The target is an EspG family protein from Micromonospora.

Target sequence: MSGWVDVYQRADGRIYVSSHSRVVNGPLVVNGWCRVVAPEATDGEVGSLVQEGLRVGEEPMRGISAEDVKELLRPLLKLAGVRSFAALARGTRAVGVERDESGSYVIVSTENRGVRTGFLFTDEKVTVPANSAVEEVGRAVRRGLGDSSIVATADQR

Starting nanobody, numbered sequentially along the chain: EVQLLESGGGLVQPGGSLRLSCAASGRINSYYSMAWFRQAPGKERELVSEILSGGRTYYADSVKGRFTISRDNSKNTLYLQMNSLKPEDTAVYYCNAVDRKGGVGFQYWGQGTLVTVSS

Predicted structure:
Amino acid sequence: MSGWVDVYQRADGRIYVSSHSRVVNGPLVVNGWCRVVAPEATDGEVGSLVQEGLRVGEEPMRGISAEDVKELLRPLLKLAGVRSFAALARGTRAVGVERDESGSYVIVSTENRGVRTGFLFTDEKVTVPANSAVEEVGRAVRRGLGDSSIVATADQR
Amino acid sequence: EVQLLESGGGLVQPGGSLRLSCAASGRINSYYSMAWFRQAPGKERELVSEILSGGRTYYADSVKGRFTISRDNSKNTLYLQMNSLKPEDTAVYYCNAVDRKGGVGFQYWGQGTLVTVSS
């Protein structure tokens, strides 16, 4: 089954990768696997984490309760040193990454509309062929982050 | 709170077609995924089709080639085109959305729309 990865670039430039798995006959949910790299991380380092996060996300999950989902987010919040997703999201650029039916990486940019609205996926996509070098995956992720935006609105909480 | 409202169900003969719609109160491009599930009498609710925000789709083997999921972000609406309907497709069909805002994937469900395939 295809997984999903969220990639967050926070204001200090650090990049967080968060993996998602499908629940058998159910939705895509966070699975607890996450990593962080420094702002100066290479394209290969970023790409390698995205590839690993997608691979981890291929393992389906079973019987996920609301309590389980809350606990599965906690590693990401701890890694980022924040107490809530809202705090993590503040001032943050994000992309989503999945593999399509051909195995190509699809990097989808977002618009961060603040706490009440959240991240909106845009039509800005970067596609990388399935057998591309890991550096090309990382470069595409950074391109997608660059195409992503943070919209200054009244929703600045 | 996300509200999802399904429509388009009804009675149809075998071999017929129906198009289900799911209108969302929130922005559907904020979700990780949207999906259609169905529940027939006496059975567990099952995933019929799913669309991810990147565009990837999934179909259960029992509907592949007959059903098509799609979405229209400008109308905040998810669709399911159901062709070549069979009696075994009879069920209540539910719209599902997985919210991205909390970073975890909380599910929201519609009230359901009944599809009956019968002579």
């Amino acid at each position: 089954m295809s997984g999903w990865v969220d990639v967050y670039q926070r204001a200090d430039g650090r990049i967080y990768v968060s993996s998602h798995s499908r629940v058998v006959n159910g939705p895509l949910v966070v699975n607890g696997w996450c990593r962080v790299v420094a702002p100066e991380a290479t394209d290969g380092e970023v790409g390698s984490l995205v590839q690993e996060g997608l691979r981890v996300g291929e393992e389906p999950m079973r019987g996920i309760s609301a309590e389980d989902v809350k606990e599965l987010l906690r590693p990401l919040l701890k890694l980022a040193g924040v107490r809530s997703f809202a705090a993590l999201a503040r001032g943050t650029r994000a992309v989503g990454v999945e593999r399509d039916e051909s195995g190509s990486y699809v990097i989808v940019s977002t618009e961060n509309r603040g706490v009440r609205t959240g991240f909106l996926f845009t039509d800005e996509k970067v596609t990388v062929p399935a057998n591309s070098a890991v550096e090309e995956v990382g470069r595409a992720v950074r391109r997608g982050l660059g195409d992503s935006s943070i919209v200054a609105t009244a929703d600045q909480r | 709170e996300v509200q999802l409202l399904e429509s388009g169900g009804g009675l149809v003969q075998p071999g017929g077609s129906l198009r289900l719609s799911c209108a969302a109160s929130g922005r559907i491009n904020s979700y990780y995924s949207m999906a259609w599930f169905r529940q027939a009498p006496g059975k567990e609710r099952e995933l019929v089709s799913e669309i991810l925000s990147g565009g990837r789709t999934y179909y259960a083997d029992s509907v592949k080639g007959r059903f098509t999921i799609s979405r229209d972000n400008s109308k905040n609406t998810l669709y399911l085109q159901m062709n070549s309907l069979k009696p075994e497709d009879t069920a209540v069909y539910y719209c599902n959305a997985v919210d991205r805002k909390g970073g975890v994937g909380f599910q929201y469900w519609g009230q359901g729309t009944l599809v009956t395939v019968s002579s």

Every structure and binding effect described here is computed rather than measured.

## Candidate 1

Problem: In the binder's CDR2, the Gly54 backbone hydrogen-bonds to target Glu98 and Lys125, while Arg56 bonds to the target's Arg99 backbone and rests against Asp100 and Glu101. In CDR3, Arg100 forms a salt bridge with target Asp6 and contacts Phe119 and Phe121. True or false: G54F+R56Y+R100K changes binding very little.

Solution: False; predicted binding deteriorates sharply. No reliable binding arrangement emerges, so contacts cannot single out a cause. The starting design remains the parent sequence, the one on which further edits are made.

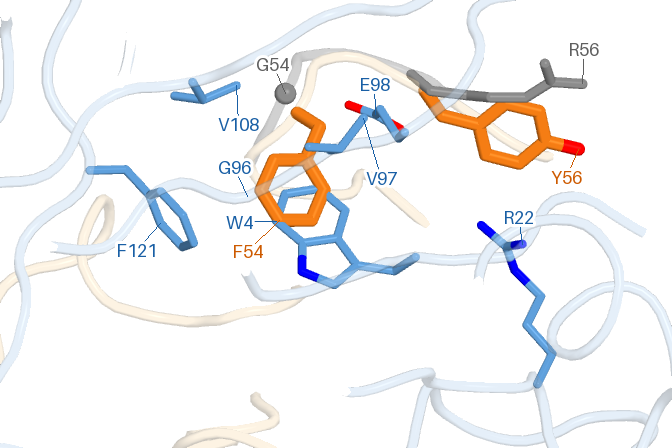
G54F+R56Y overlaid on the parent's pose near target Trp4, Glu98 and Phe121, with old side chains gray, new ones orange and target residues blue. In every panel, a dashed line is a polar contact in that particular model; the text goes by what most predictions agree on, which may be fewer bonds.

## Candidate 2

Problem: Binder Arg56 lies along target Arg99, Asp100 and Glu101. After R56S, how well does this binder bind?

Solution: Probably far better than before, the prediction says. Ser56 keeps the contact with target Asp100 and hydrogen-bonds to Glu98 through both backbone and side chain. A short hydroxyl seems to fit this acidic strand end better than a long, flexible arginine, despite the lost positive charge. R56S is carried forward.

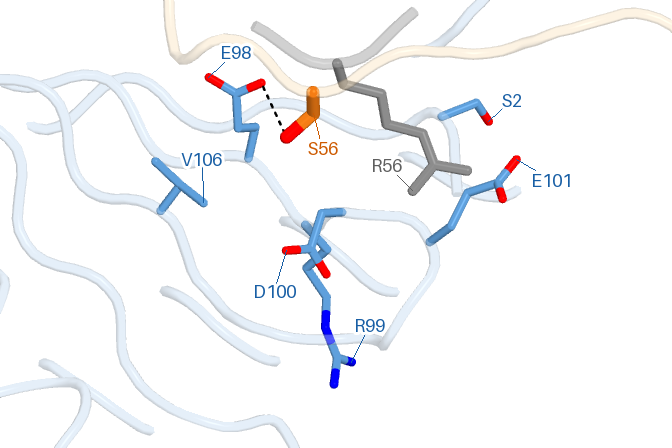
R56S beside target Glu98, Arg99 and Asp100.

## Candidate 3

Problem: Ser30 in CDR1 grazes target Phe119 and Leu120, and Ser53 in CDR2 rests on target Phe121. Would S30R+S53A help or hurt the interaction?

Solution: It is predicted to help. Ala53 meets both Trp4 and Phe121 of the target, whose aromatic rings plausibly prefer a methyl group to a hydroxyl. Binder Arg30 makes only glancing contact, but neither edit is tested alone. Both join the parent sequence.

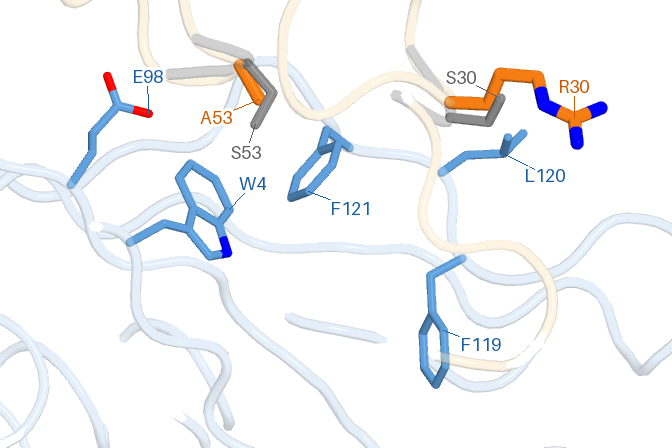
S30R+S53A near target Trp4, Phe119, Leu120 and Phe121.

## Candidate 4

Problem: Binder Ala53 contacts target Trp4 and Phe121, Gly54 bonds to target Glu98 and Lys125, and Gly102 in CDR3 brushes target Leu73 and Phe85. True or false: A53S+G54D+G102S changes binding very little.

Solution: False; modelled binding deteriorates greatly, with no dependable placement on the target. Aspartate at 54 may repel target Glu98, or the turn may need glycine's flexibility, though the other edits could contribute. None is kept.

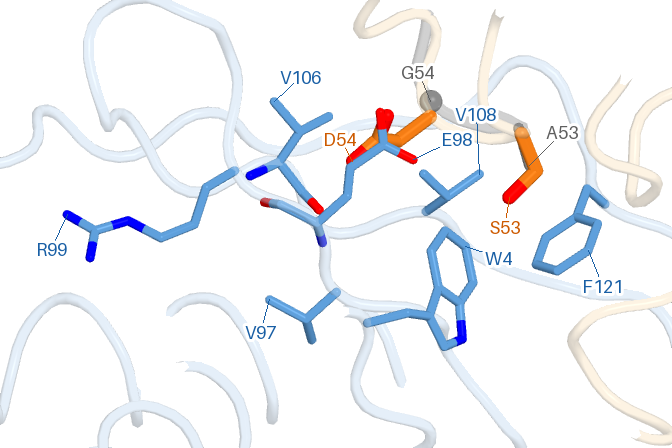
A53S+G54D overlaid on the parent's pose near target Trp4, Glu98 and Phe121.

## Candidate 5

Problem: In CDR1, Arg27 touches target Leu120 close to the like-charged Arg113, and Tyr31 skims target Phe121. In CDR3, Val104 meets the target helix at Val69 and Leu73. After R27L+Y31I+V104L, how well does this binder bind?

Solution: It is expected to bind better than before. Leu27 lies against target Thr117 and Leu120, while Ile31 and Leu104 keep their predecessors' partners. Binder Arg30 now bonds to the target's Thr117 backbone and contacts Leu120. Relief of charge repulsion may contribute, although no edit is isolated. All three enter the parent sequence.

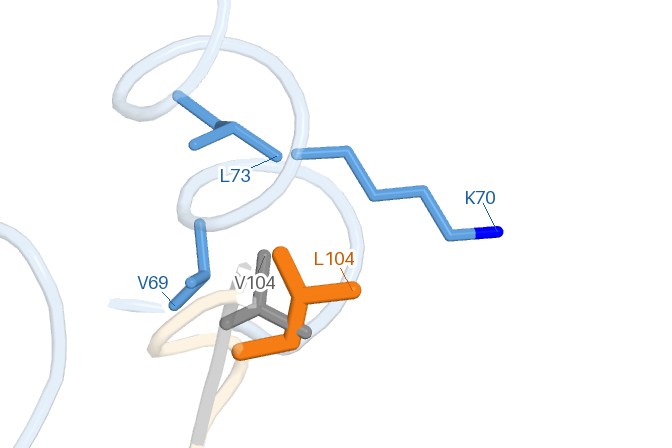
V104L beside target Val69, Lys70 and Leu73.

## Candidate 6

Problem: Ser33 in CDR1 hydrogen-bonds to target Arg22, and Val98 in CDR3 sits on target Pro27. Would S33E+V98M help or hurt the interaction?

Solution: It is predicted to hurt badly. Glu33 gains a salt bridge to target Arg22 and Met98 still meets target Pro27, but other binder residues lose interactions with target His20, Arg116 and Phe121. The longer side chains may crowd the interface, outweighing the new charge pair. The parent sequence stands.

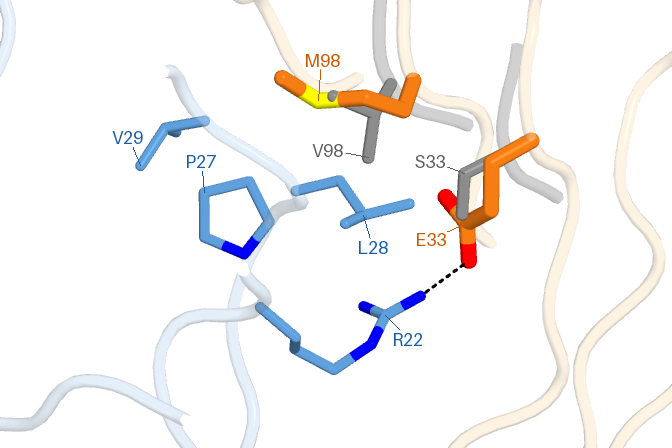
S33E+V98M near target Arg22 and Pro27.

## Candidate 7

Problem: Binder Ala53 lies against target Trp4 and Phe121. True or false: compared with the parent sequence, A53M changes binding very little.

Solution: True, as computed. Methionine meets the same rings, while binder Leu52 loses contact with target Trp4. There appears to be room for a longer side chain but no reward for it. Ala53 stays.

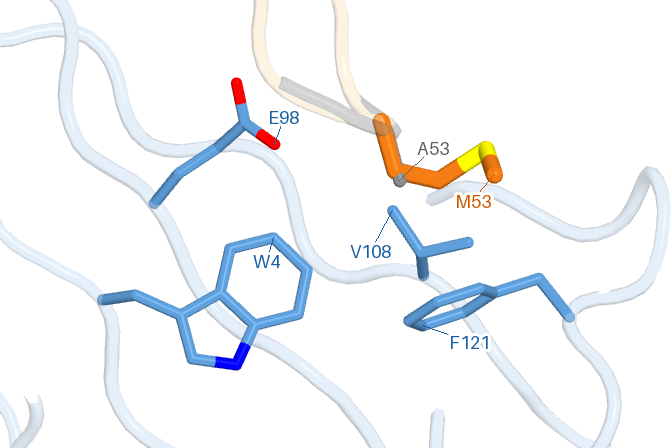
A53M beside target Trp4 and Phe121.

## Candidate 8

Problem: Tyr58 in CDR2 contacts Met1 at the target's N-terminus. After Y58R, how well does this binder bind?

Solution: About as well as before, by prediction. Arg58 reaches target Ser2 and Glu101 and bonds to the Arg99 backbone. These contacts may simply compensate for the one given up. Tyr58 is retained.

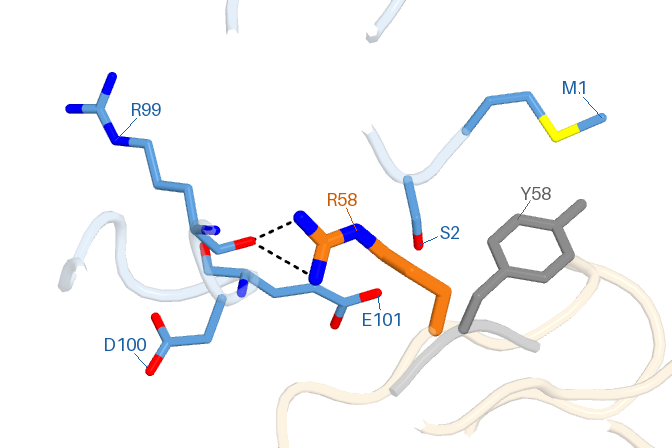
Y58R near target Met1, Ser2, Arg99 and Glu101.

## Candidate 9

Problem: Binder Tyr58 contacts target Met1. In CDR3, Gly102 grazes target Val30, Leu73 and Phe85, and Gly105 skims target Pro27 through Val29. Would Y58F+G102D+G105L help or hurt the interaction?

Solution: It is expected to hurt. Leu105 gains nonpolar contact with target Pro27, Val29 and Val69, but Phe58 only brushes target Ser2. Asp102 sits loosely by target Leu73, Phe85 and Val115, and an unpaired charge among such hydrophobic neighbors is one possible cost. The edits are dropped.

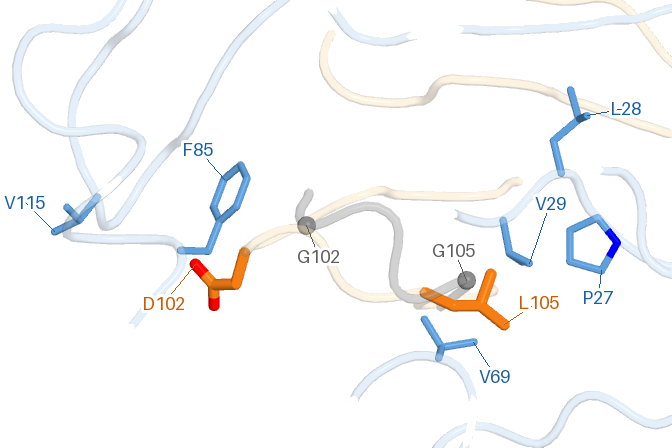
G102D+G105L near target Pro27, Val29, Val69 and Phe85.

## Candidate 10

Problem: Binder Leu27 contacts target Thr117 and Leu120, and Gln107 in CDR3 contacts target Pro27. Tyr32 in CDR1 nestles among target Trp4, His20, Leu28 and Phe121, hydrogen-bonding to His20 and the Leu28 backbone. True or false: L27N+Y32I+Q107Y changes binding very little.

Solution: False; predicted binding deteriorates. Asn27 scarcely reaches the target, and Ile32, lacking ring and hydroxyl, retains only target Trp4 and Phe121. These losses probably outweigh the added contact between Tyr107 and target Val29. The parent sequence is unchanged.

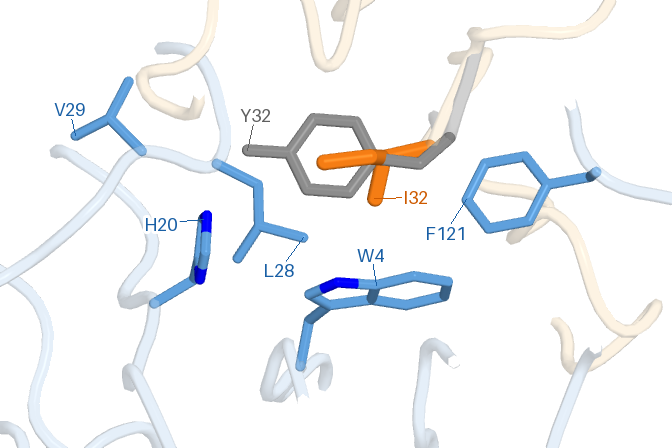
Y32I among target Trp4, His20, Leu28 and Phe121.

## Candidate 11

Problem: Binder Arg30 bonds to the target's Thr117 backbone and touches Leu120, while binder Val98 sits on target Pro27. After R30Y+V98I, how well does this binder bind?

Solution: Probably less well than before, as modelled. Tyr30 loses the hydrogen bond and makes only faint contact, whereas Ile98 still meets target Pro27. Arginine's long reach as a donor may matter, though extra bulk at 98 could also be responsible. Neither edit is kept.

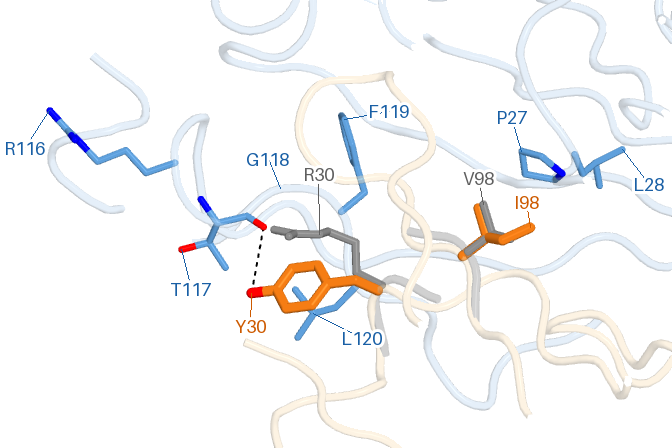
R30Y+V98I near target Pro27, Thr117 and Leu120.

## Candidate 12

Problem: Binder Ser33 bonds to target Arg22, and Leu52 in CDR2 contacts target Ser2, Trp4 and Glu98. Gly103 in CDR3 pairs backbone to backbone with target Val30. Would S33L+L52I+G103Y help or hurt the interaction?

Solution: The prediction is that it hurts greatly. Leu33 trades its hydrogen bond for contact with target Leu28, and Ile52 loses target Ser2. Tyr103 leans on target Leu73 and Phe85 but gives up the backbone pairing. Hydrophobic bulk seems a poor substitute for the close fit of small residues. The edits are discarded.

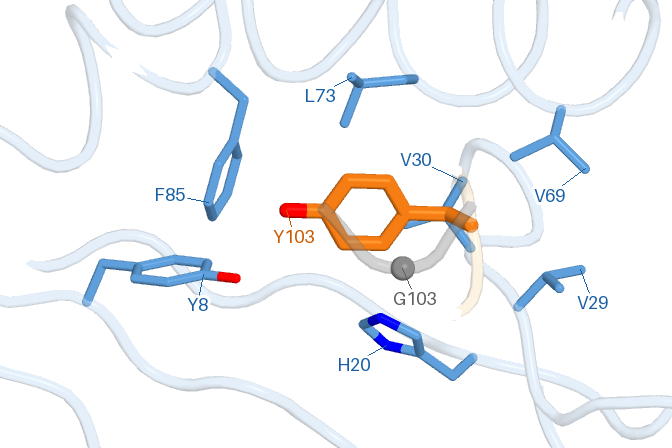
G103Y near target Val30, Leu73 and Phe85.

## Candidate 13

Problem: Binder Ala53 touches the rings of target Trp4 and Phe121. True or false: A53K changes binding very little.

Solution: True; predicted binding holds steady. Lysine contacts both rings, presumably through its hydrocarbon stem. As with methionine, length beyond alanine seems to add little, and Ala53 remains.

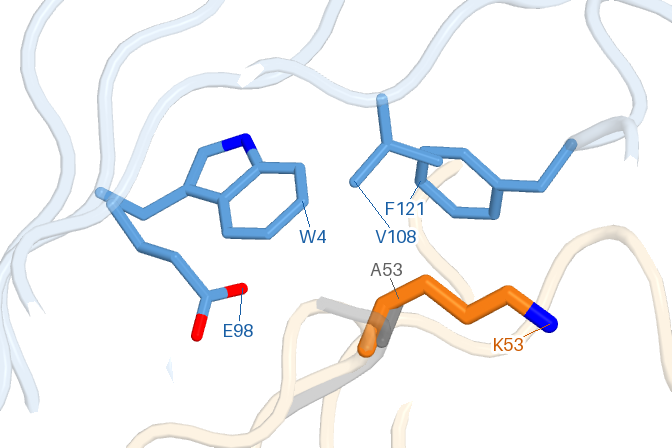
A53K beside target Trp4, Glu98 and Phe121.

## Candidate 14

Problem: Binder Arg100 forms a salt bridge with target Asp6 and rests on Phe121. After R100K, how well does this binder bind?

Solution: It is expected to bind about as well as before. Lys100 keeps the salt bridge and exchanges target Phe121 for a hydrogen bond to His20, suggesting that either positive side chain serves. Binder Tyr32 and Ser33 lose their bonds to target His20 and Arg22, so those losses need not be costly. This result also shifts suspicion in candidate 1 toward its CDR2 edits. Arg100 stays.

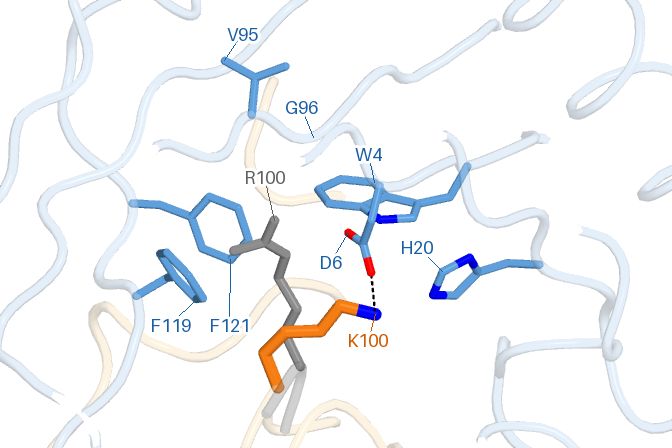
R100K near target Asp6, His20 and Phe121.

## Candidate 15

Problem: Binder Ile31 just brushes target Phe121, while Arg100 pairs with target Asp6 and contacts Phe121. Would I31R+R100K help or hurt the interaction?

Solution: It hurts, as computed. Lys100 behaves as it does alone, which points to I31R. Arg31 takes over the bond from binder Arg30 to target Thr117 and touches Leu120, while binder Asn29 loses its backbone pairing with target Phe121. The new contact probably pulls CDR1 out of position. Both edits are set aside.

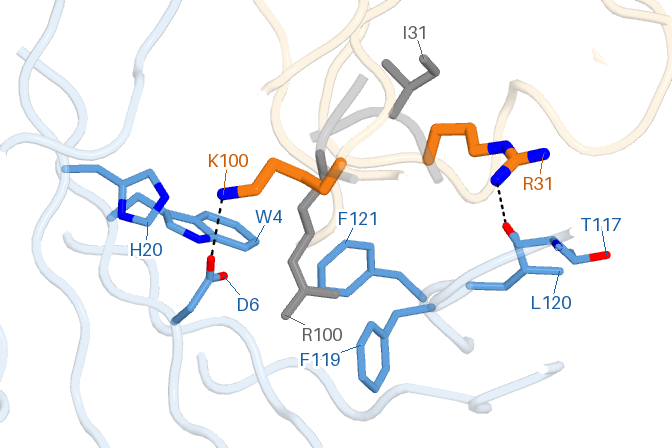
I31R+R100K near target Asp6, His20, Thr117 and Leu120.

## Candidate 16

Problem: Binder Arg30 engages target Thr117 and Leu120, Ile31 grazes target Phe121, and Glu50 in CDR2 forms a salt bridge with target Arg22. True or false: R30M+I31P+E50D changes binding very little.

Solution: False; modelled binding deteriorates. Asp50 preserves the salt bridge, but Met30 loses the hydrogen bond and Pro31 makes no lasting contact. Binder Asn29 again comes unpaired from target Phe121, suggesting a disturbed CDR1, perhaps through proline's rigid backbone. The parent sequence stands.

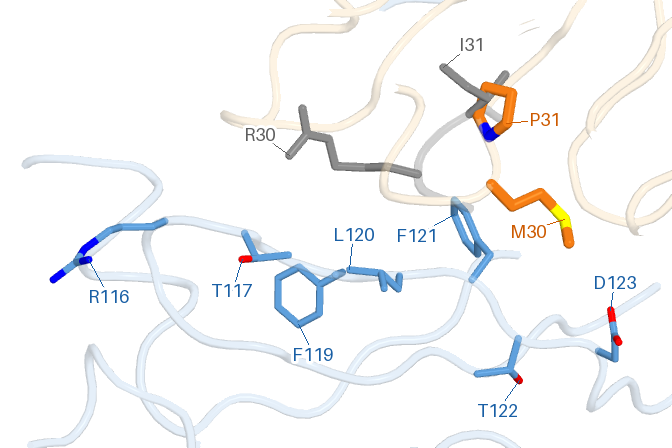
R30M+I31P near target Thr117, Leu120 and Phe121.

## Candidate 17

Problem: Binder Arg30 bonds to target Thr117, Gly54 to target Glu98, and Arg100 pairs with target Asp6. After R30L+G54R+R100H, how well does this binder bind?

Solution: Far less well than before, by prediction. As in every candidate that replaces Gly54, the binder finds no convincing position. That implicates the glycine without proving the point, since leucine's side chain cannot hydrogen-bond and a mostly neutral histidine is a poorer partner for aspartate. Nothing is carried forward.

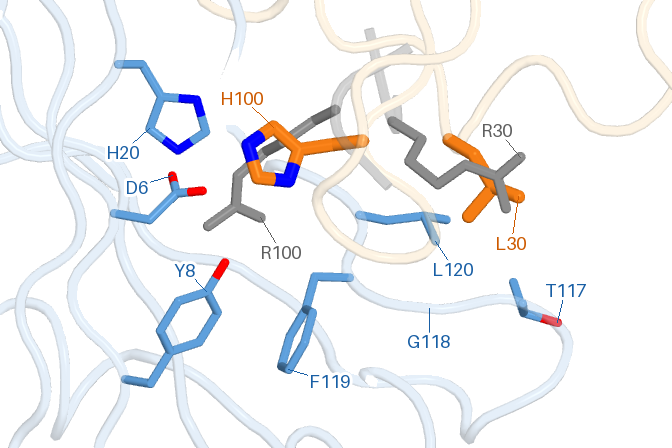
R30L+R100H near target Asp6, His20, Thr117 and Leu120.

## Candidate 18

Problem: Binder Gly103 shares a backbone hydrogen bond with Val30 on a target strand. Would G103R help or hurt the interaction?

Solution: It is predicted to hurt. Arg103 finds no stable partner, the backbone bond disappears, and binder Leu104 slips off target Val69. Tyrosine here also loses that bond, so the close approach probably depends on glycine. Gly103 stays.

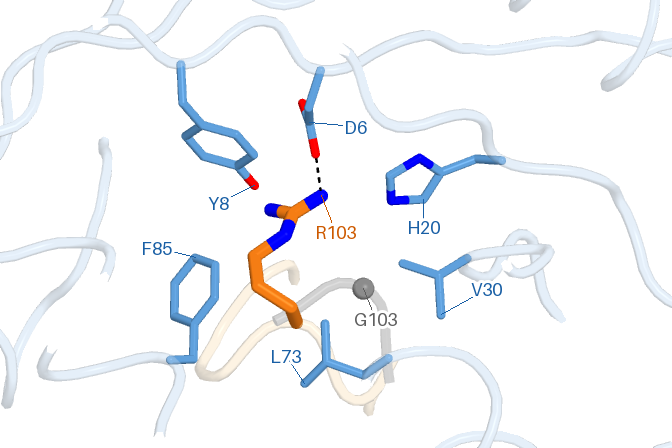
G103R near target Val30, Leu73 and Phe85.

## What the target wants

The best design is candidate 5, which carries R27L+S30R+Y31I+S53A+R56S+V104L and is predicted to bind far better than the start.

Final sequence: EVQLLESGGGLVQPGGSLRLSCAASGLINRIYSMAWFRQAPGKERELVSEILAGGSTYYADSVKGRFTISRDNSKNTLYLQMNSLKPEDTAVYYCNAVDRKGGLGFQYWGQGTLVTVSS

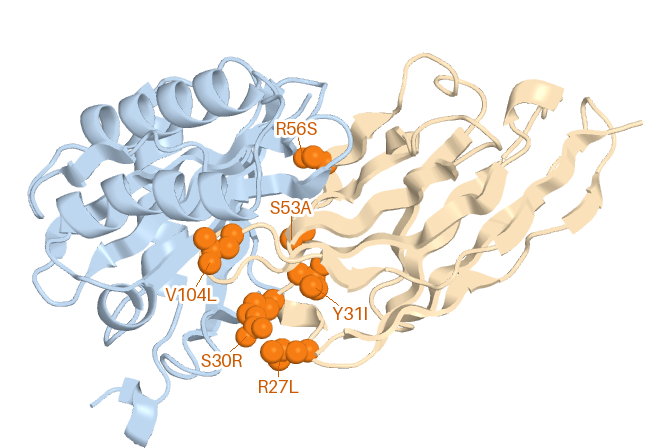
The final complex, with the target pale blue, the binder pale orange and side chains that differ from the start as orange spheres.

In CDR2, the predictions favor small residues whose backbones can bond to target Glu98: Gly54, Gly55 and Ser56, the last being the only gain traced to a single edit. Binder Leu52 and Ala53 supply nonpolar contact around target Trp4, and longer side chains at 53 are tolerated without benefit.

In CDR1, they favor nonpolar Leu27 against target Leu120, Asn29 paired with the target's Phe121 backbone, and Arg30 reaching target Thr117. Tyr32 offers both a ring and a hydroxyl, while position 33 appears best kept small.

In CDR3, they favor arginine or lysine at 100 opposite target Asp6, compact Val98 on target Pro27, Gly103 beside target Val30, and hydrophobic Leu104 against the target helix. Binder Glu50 provides another charge pair, with target Arg22.

The predictions argue against replacing binder Gly54 or Gly103, enlarging positions 33 and 98, or placing arginine at 31, though much of this evidence comes from combined edits. They give little reward for a new contact that disturbs an existing backbone pairing.